Fitting a nanobody to a site on dihydrodipicolinate reductase

A surface made of strands and glycine-containing loops poses a particular chemical problem. Its exposed backbone offers hydrogen bonds, its nonpolar side chains offer packing, and its charged groups are costly to take out of water unless they find partners. The site considered here had all of these features and lay on a Paracoccaceae protein annotated as dihydrodipicolinate reductase. All structures and binding effects described here were computed, and none was measured.

The target sequence was: MKKLFLVACISASIASFGTAQADETETIKQAISGKTIVSGTAEIKLSKNGRMTGKAGSTTYKGAWTVRDGKFCRTITEPKKWAGTECQPTKLGGGIISLTGRNGPADWAIK

The starting binder, a nanobody of 113 residues, was: DVQLVESGGGLVQPGGSLRLSCAASESISGIIMLAWYRQGPGEQRELVAVIVGQTTTYYADSVKGRFTISRDNAKNMVYLLMSNLRPEDTAVYYCNRSRNAPWGQGTQVTVSS

Backbone model:
Amino acid sequence: MKKLFLVACISASIASFGTAQADETETIKQAISGKTIVSGTAEIKLSKNGRMTGKAGSTTYKGAWTVRDGKFCRTITEPKKWAGTECQPTKLGGGIISLTGRNGPADWAIK
Amino acid sequence: DVQLVESGGGLVQPGGSLRLSCAASESISGIIMLAWYRQGPGEQRELVAVIVGQTTTYYADSVKGRFTISRDNAKNMVYLLMSNLRPEDTAVYYCNRSRNAPWGQGTQVTVSS
Repeated sequence: MKKLFLVACISASIASFGTAQADETETIKQAISGKTIVSGTAEIKLSKNGRMTGKAGSTTYKGAWTVRDGKFCRTITEPKKWAGTECQPTKLGGGIISLTGRNGPADWAIK
Repeated sequence: DVQLVESGGGLVQPGGSLRLSCAASESISGIIMLAWYRQGPGEQRELVAVIVGQTTTYYADSVKGRFTISRDNAKNMVYLLMSNLRPEDTAVYYCNRSRNAPWGQGTQVTVSS
């Protein structure tokens, strides 16, 4: 039993400034892990094991995802012309996750 | 590219109702997410309502229970039915398939006594 779940609540005092950041990161992970996020015709499937597959127009891509320091991080491995890692600031609310890229925030519905 | 043109705005009394329309220049059946946004005087554009697929909807807390988003793929239309309107709903309303897609001119909604 995750008995220390309650102990973690009383141990919340150990959580200083990093607790606020860690809590936000975990909240974002819990909201999107195992889910598909969509925007327009684009979608990204976010497996619980950290794998990701996505679609942009007619092109599919795959790689890995995580949430780190309140940011959504993805690493594309295929196709190689899109390969790389990007971490985007996030804002969560109302069943939507906003990911901020170079053109500003983009809203993705969590389904 | 799909052009999305907003219409149906106007002046309405507090407590009133209004239906906004968003006409697409071509089929929207392949668009998974469509949304309404609004921008009030001196404010940033904010998300109001989202429809995912045919029936799954999300709403900003400020409009839950008062606004309804829907889509009609056969007519290439997206709608926003607004009820129990308040002065703070006064804004230019925009529909779009994503925040990064080109914006239309929007339609003005003014709620005033």

Residues are numbered sequentially along each chain, without an antibody numbering scheme. In the starting model, the binder's CDR1 loop lay against target Val38, Ser39, Gly40 and Glu43, while CDR2 covered Val38, Gly95, Ile96 and Ala109. CDR3 reached Gly40, Pro105 and Asp107, and framework residues Tyr37 and Leu47 met target Asp107 and Ile96, respectively. Each step made one substitution in the binder and was compared with the baseline, the best design up to that point.

Step 1 was Ser98Gly in CDR3, where the serine only grazed target Ser39. The modelled interface improved, and this variant became the baseline. The glycine made no persistent contact in this model, so the benefit may have come from removing a crowded side chain or freeing the backbone.

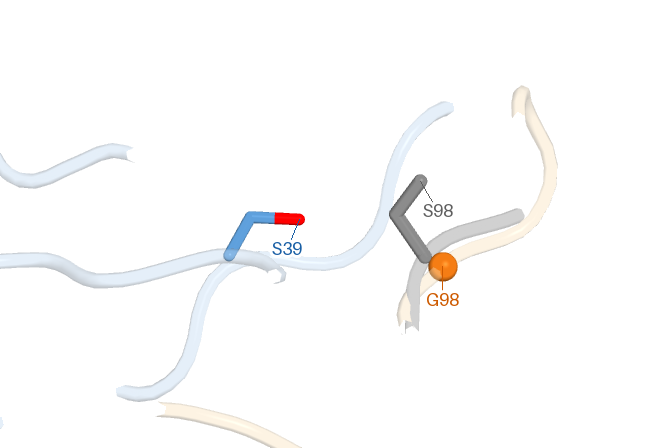
Ser98Gly near target Ser39, with the old side chain gray, the new one orange and target residues blue, as in all close-ups. These views use one predicted model apiece and draw its polar contacts as dashes; the text follows the consensus of the predictions, so the two can differ.

Step 2, Tyr58Leu, replaced a CDR2 tyrosine that packed against target Gly95, Ile96 and Ala109 and hydrogen-bonded to the backbone of Ile110. Predicted binding was about unchanged, and the tyrosine stayed. Leucine only brushed that patch, but contacts appeared elsewhere, including a backbone hydrogen bond from binder Gly98 to target Asp107, and may have offset the loss.

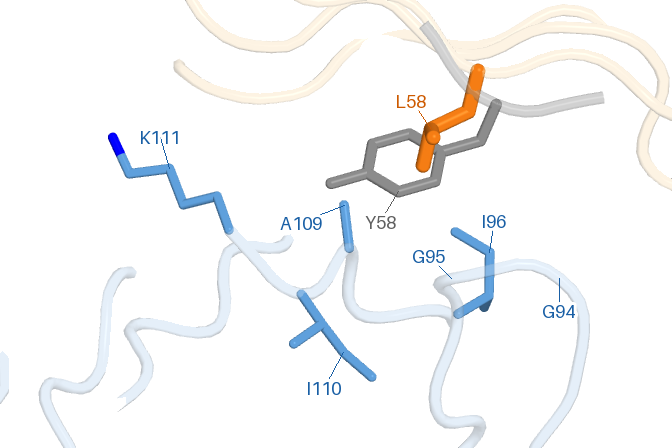
Tyr58Leu with target Gly94, Gly95, Ile96, Ala109, Ile110 and Lys111.

In step 3, Gly30Tyr put an aromatic ring on a CDR1 position that had scarcely reached target Thr41. The substitution was expected to reduce affinity and was dropped. The tyrosine did pack against Thr41, but perhaps its bulk disturbed the loop more than that contact repaid.

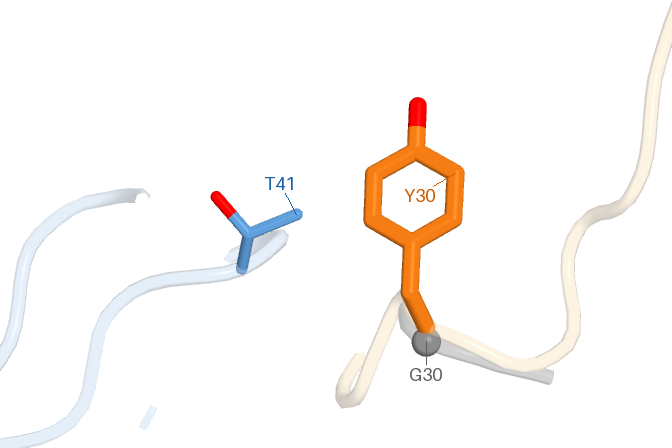
Gly30Tyr beside target Thr41.

Step 4 tried Gly30Ala at the same glycine on the fringe of target Thr41. The modelled interface held about level, and the baseline stood. Alanine made similarly faint contact, suggesting that a methyl group neither helped nor obstructed.

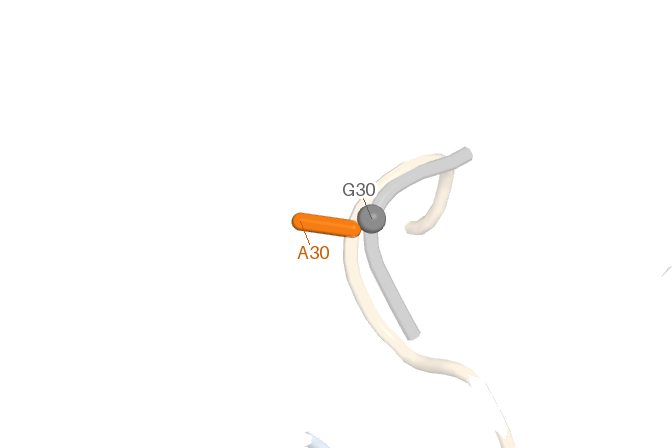
Gly30Ala, with no target residue near enough to be drawn.

Step 5 was Ile32Pro in CDR1. The isoleucine lay against target Val38, Thr41 and Glu43, and its backbone hydrogen-bonded to that of Gly40. The modelled interface deteriorated sharply, and the variant was discarded. No reliable binding arrangement emerged. Proline lacks an amide hydrogen and restricts the backbone, either of which could have spoiled the pairing with Gly40.

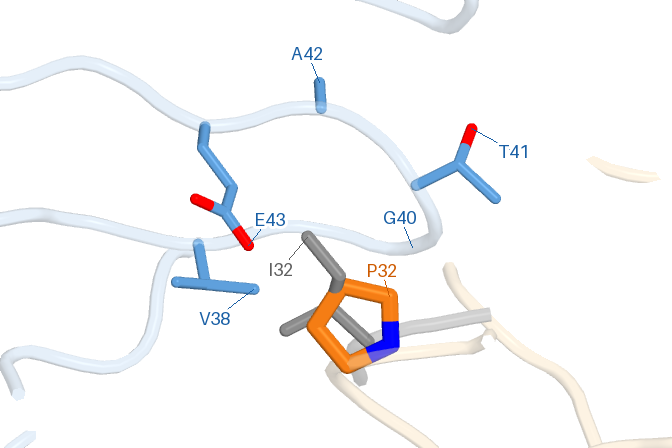
Ile32Pro with target Val38, Gly40, Thr41, Ala42 and Glu43.

Next door, step 6 made Met33Leu. The methionine rested on target Val38 and Ser39 and also paired with the Gly40 backbone. This was predicted to diminish binding greatly, so methionine was retained. The variant could not be placed on the target with confidence. Both side chains are nonpolar, but branched leucine probably could not follow the path of the slender, flexible methionine.

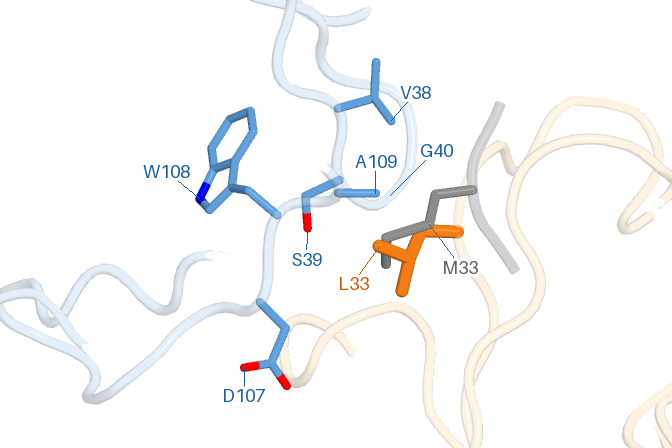
Met33Leu with target Val38, Ser39, Gly40, Asp107, Trp108 and Ala109.

Step 7, Ile32Lys, returned to the isoleucine that contacted target Val38, Gly40, Thr41 and Glu43. The substitution was expected to enhance affinity and entered the baseline. Lysine kept the backbone bond to Gly40, packed against Glu43 and formed a salt bridge with it. A long chain ending in a positive charge plausibly suited this acidic neighbour better than a purely nonpolar one.

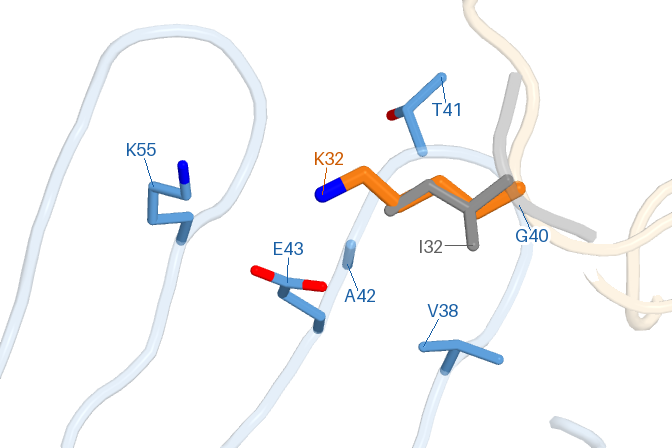
Ile32Lys with target Val38, Gly40, Thr41, Ala42, Glu43 and Lys55.

Step 8 was Arg99Tyr in CDR3, where arginine lay along target Pro105, Ala106 and Asp107 and formed a salt bridge with the aspartate. The modelled interface deteriorated, and arginine was kept. Tyrosine packed against Ala106 and Trp108, and a hydrogen bond involving backbone linked it to Ser39. These gains apparently did not repay the loss of the salt bridge and of the hydrogen bonds from binder Gly98 to target Asp107 and binder Asn100 to target Ser39.

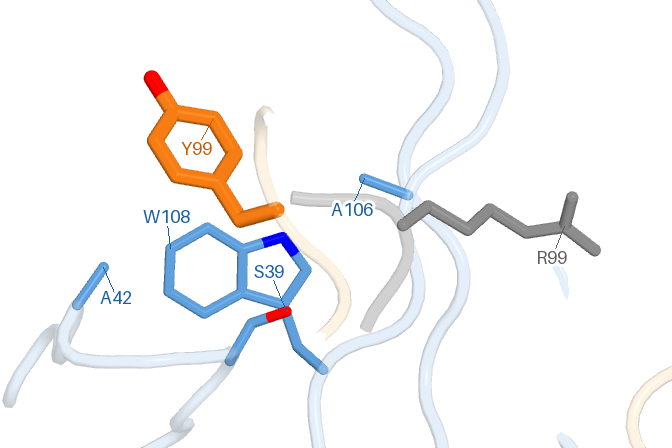
Arg99Tyr, with the old binder laid onto the new pose, near target Ser39, Ala42, Ala106 and Trp108.

In step 9, Arg97Ser shortened a CDR3 residue that both packed against target Gly40 and hydrogen-bonded to it, backbone to backbone. The change was predicted to boost binding and was carried forward. Serine preserved the hydrogen bond, while binder Lys32 gained packing on target Thr41 and binder Val52 on target Ala109. The arginine had formed no salt bridge with the target, and shedding it may have let the surfaces settle together.

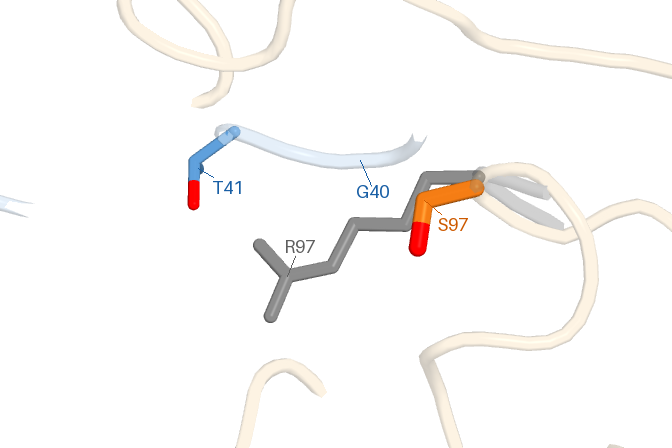
Arg97Ser near target Gly40 and Thr41.

Step 10, Gly98Leu, added a large side chain to the glycine whose backbone now hydrogen-bonded to that of target Asp107. Affinity was expected to be much reduced, and the variant was set aside. It had no dependable placement on the target, probably because so close a backbone approach left no room for leucine.

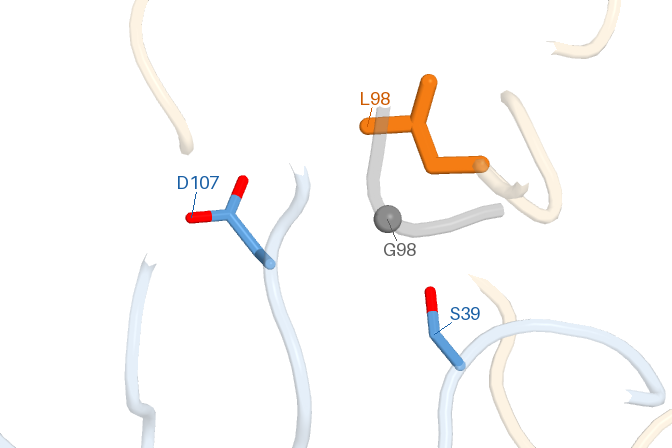
Gly98Leu near target Ser39 and Asp107.

Step 11 was Ile31Leu, at a CDR1 residue resting on target Gly40. This was predicted to diminish binding, and isoleucine remained. Leucine still packed there, but neighbouring binder Met33 lost its backbone bond to Gly40 while gaining contact with target Trp108. Moving the side chain's branch point seems to have nudged the loop out of alignment.

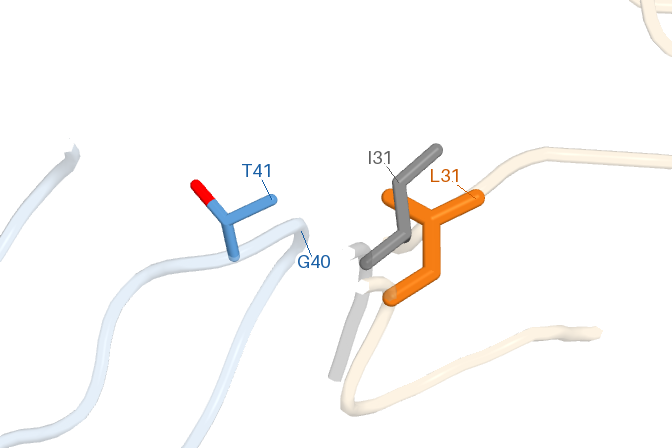
Ile31Leu beside target Gly40 and Thr41.

Step 12 made Gly98Asp, again at the glycine paired with the backbone of target Asp107. The modelled interface deteriorated severely, and the baseline was unchanged. No trustworthy complex was obtained. Crowding was a likely cause, perhaps compounded by repulsion between the two aspartates.

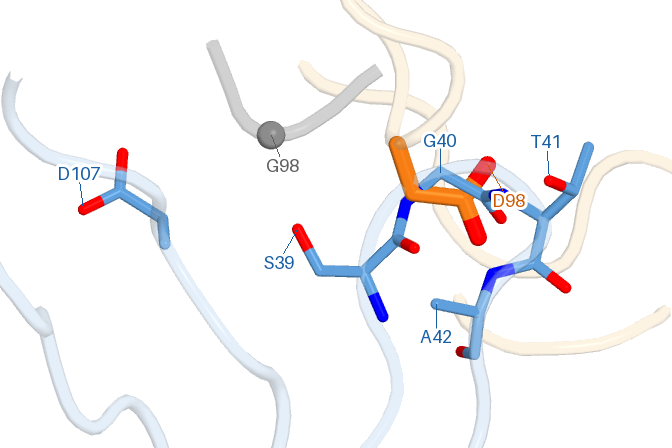
Gly98Asp, with the variant laid onto the earlier design's pose, near target Ser39, Gly40, Thr41, Ala42 and Asp107.

Step 13, Tyr59Phe, removed the hydroxyl from a CDR2 residue that had no lasting contact with the target. The substitution was expected to enhance affinity, and it joined the baseline. Phenylalanine made no lasting contact either, and binder Val52 lost its packing on target Ala109, so the contacts did not explain the gain.

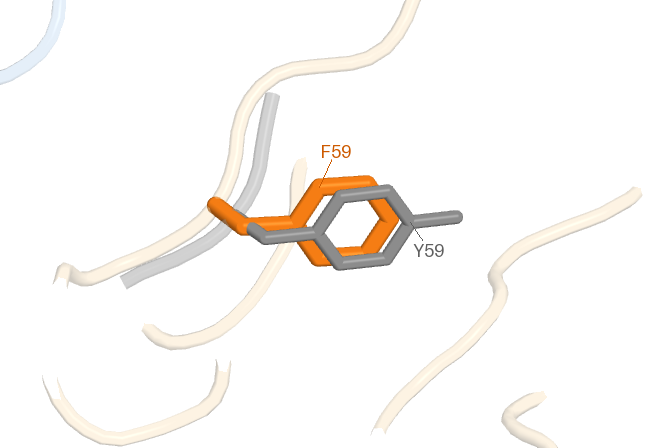
Tyr59Phe, with no target residue near enough to be drawn.

In step 14, Ser97Asp placed a negative charge on the residue bonded through its backbone to target Gly40. The modelled interface deteriorated, so serine stayed. Aspartate kept that bond and added packing on Gly40, but binder Arg99 moved toward target Ser39, Ala42 and Trp108 and lost its salt bridge with Asp107. Binder Asn100 also lost its bond to Ser39. Since serine outperformed both arginine and aspartate, the position appeared to prefer a small, neutral residue.

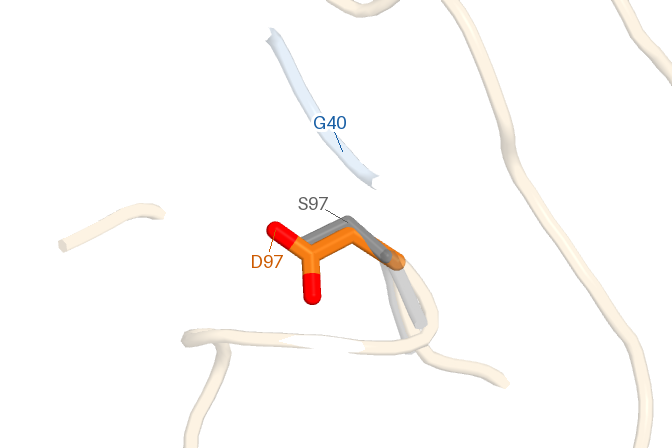
Ser97Asp beside target Gly40.

Step 15 was Val52Ile in CDR2, where valine packed against target Val38. This was predicted to diminish binding and was not adopted. Isoleucine contacted Ala109 instead, and binder Tyr37 lost packing on target Asp107. The extra carbon may have overfilled a space that valine already fitted.

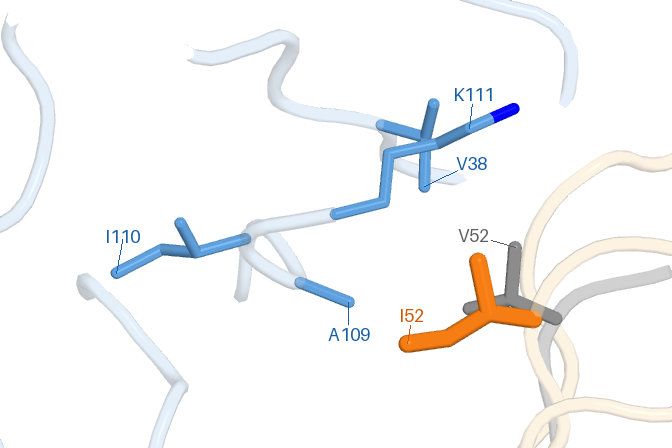
Val52Ile with target Val38, Ala109, Ile110 and Lys111.

Step 16, Tyr58Gly, removed the side chain that covered target Gly95, Ile96 and Ala109 and hydrogen-bonded to the Ile110 backbone. The change was expected to reduce affinity, and tyrosine was retained. Glycine made no sustained contact, and the binder shifted on the target. Given that leucine had been tolerated, nonpolar bulk here probably mattered more than the hydroxyl.

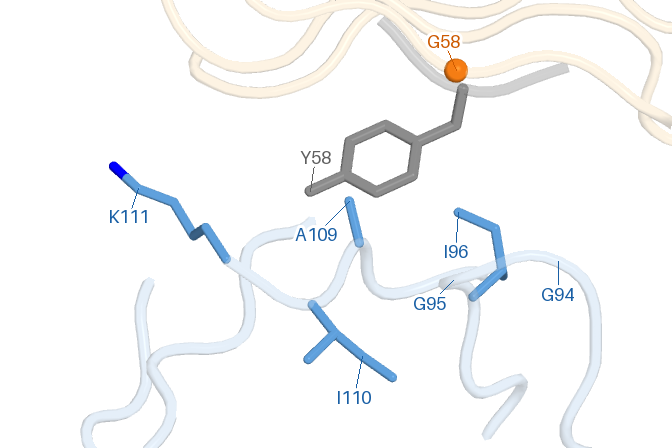
Tyr58Gly with target Gly94, Gly95, Ile96, Ala109, Ile110 and Lys111.

Step 17, Gly98Ser, restored the original residue in place of the glycine bonded to target Asp107. The modelled interface deteriorated, and glycine was kept. The backbone bond disappeared, as did the packing of binder Met33 and Tyr37 on Asp107 and the bond from binder Asn100 to target Ser39. Even a small side chain seemed to hold the loop away, consistent with the leucine and aspartate results.

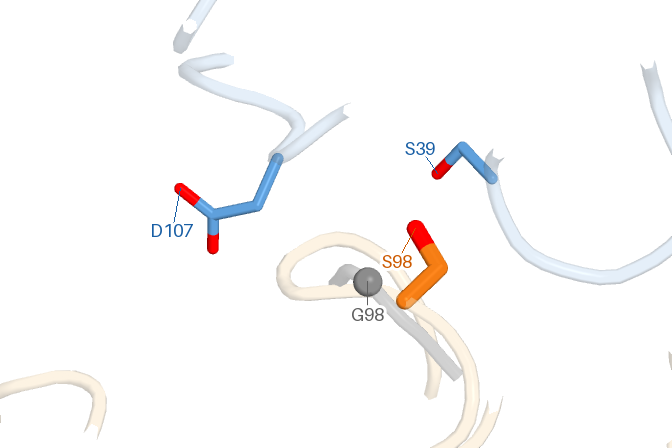
Gly98Ser near target Ser39 and Asp107.

Step 18 was Gly30Ser, at the glycine just within reach of target Thr41. Expected affinity stayed much the same, as did the baseline. Serine hardly touched Thr41, although binder Ile31 gained packing there. Like alanine, it was apparently small enough to be accommodated.

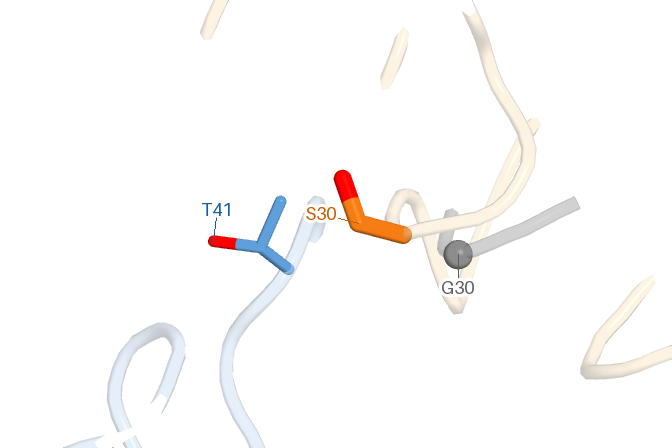
Gly30Ser beside target Thr41.

The best design was therefore the one from step 13, carrying Ile32Lys, Tyr59Phe, Arg97Ser and Ser98Gly. It gave a confidently modelled interface and was predicted to bind far better than the starting nanobody.

Its sequence was: DVQLVESGGGLVQPGGSLRLSCAASESISGIKMLAWYRQGPGEQRELVAVIVGQTTTYFADSVKGRFTISRDNAKNMVYLLMSNLRPEDTAVYYCNSGRNAPWGQGTQVTVSS

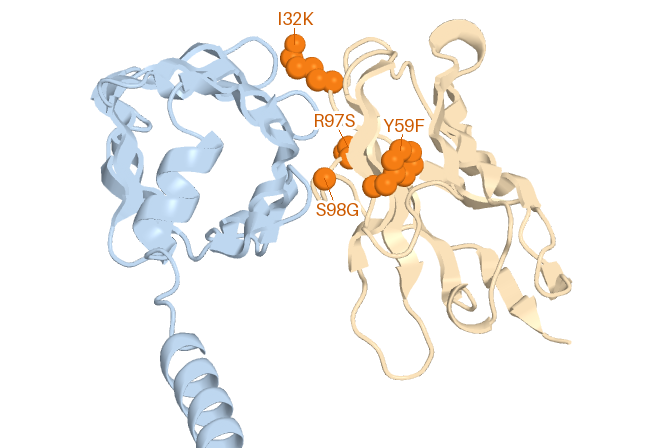
The whole final complex, with the target pale blue, the binder pale orange and the side chains that differ from the start shown as orange spheres.

Overall, the predictions favored a binder that brought its backbone close to the target's, with binder positions 32, 33 and 97 bonded to target Gly40 and position 98 to target Asp107. That arrangement went with glycine at 98, small neutral serine at 97, flexible methionine at 33 and isoleucine at 31. Binder Arg99 supplied a positive partner for Asp107, supported by a hydrogen bond from binder Tyr37, while binder Asn100 bonded to target Ser39. Lysine was preferred at binder position 32 beside target Glu43, although the final model showed packing there without the earlier salt bridge.

On the nonpolar side, the predictions favored binder Val52 against target Val38 and a bulky residue at binder position 58, which covered target Ile96 together with binder Leu47 and Val50. Phenylalanine at 59 was favored for reasons that remained unclear. The binder features to avoid were any of the side chains tried at 98, proline at 32, leucine at 31 or 33, a charge at 97, loss of the arginine at 99, added bulk at 52, a large ring at 30 and no side chain at 58.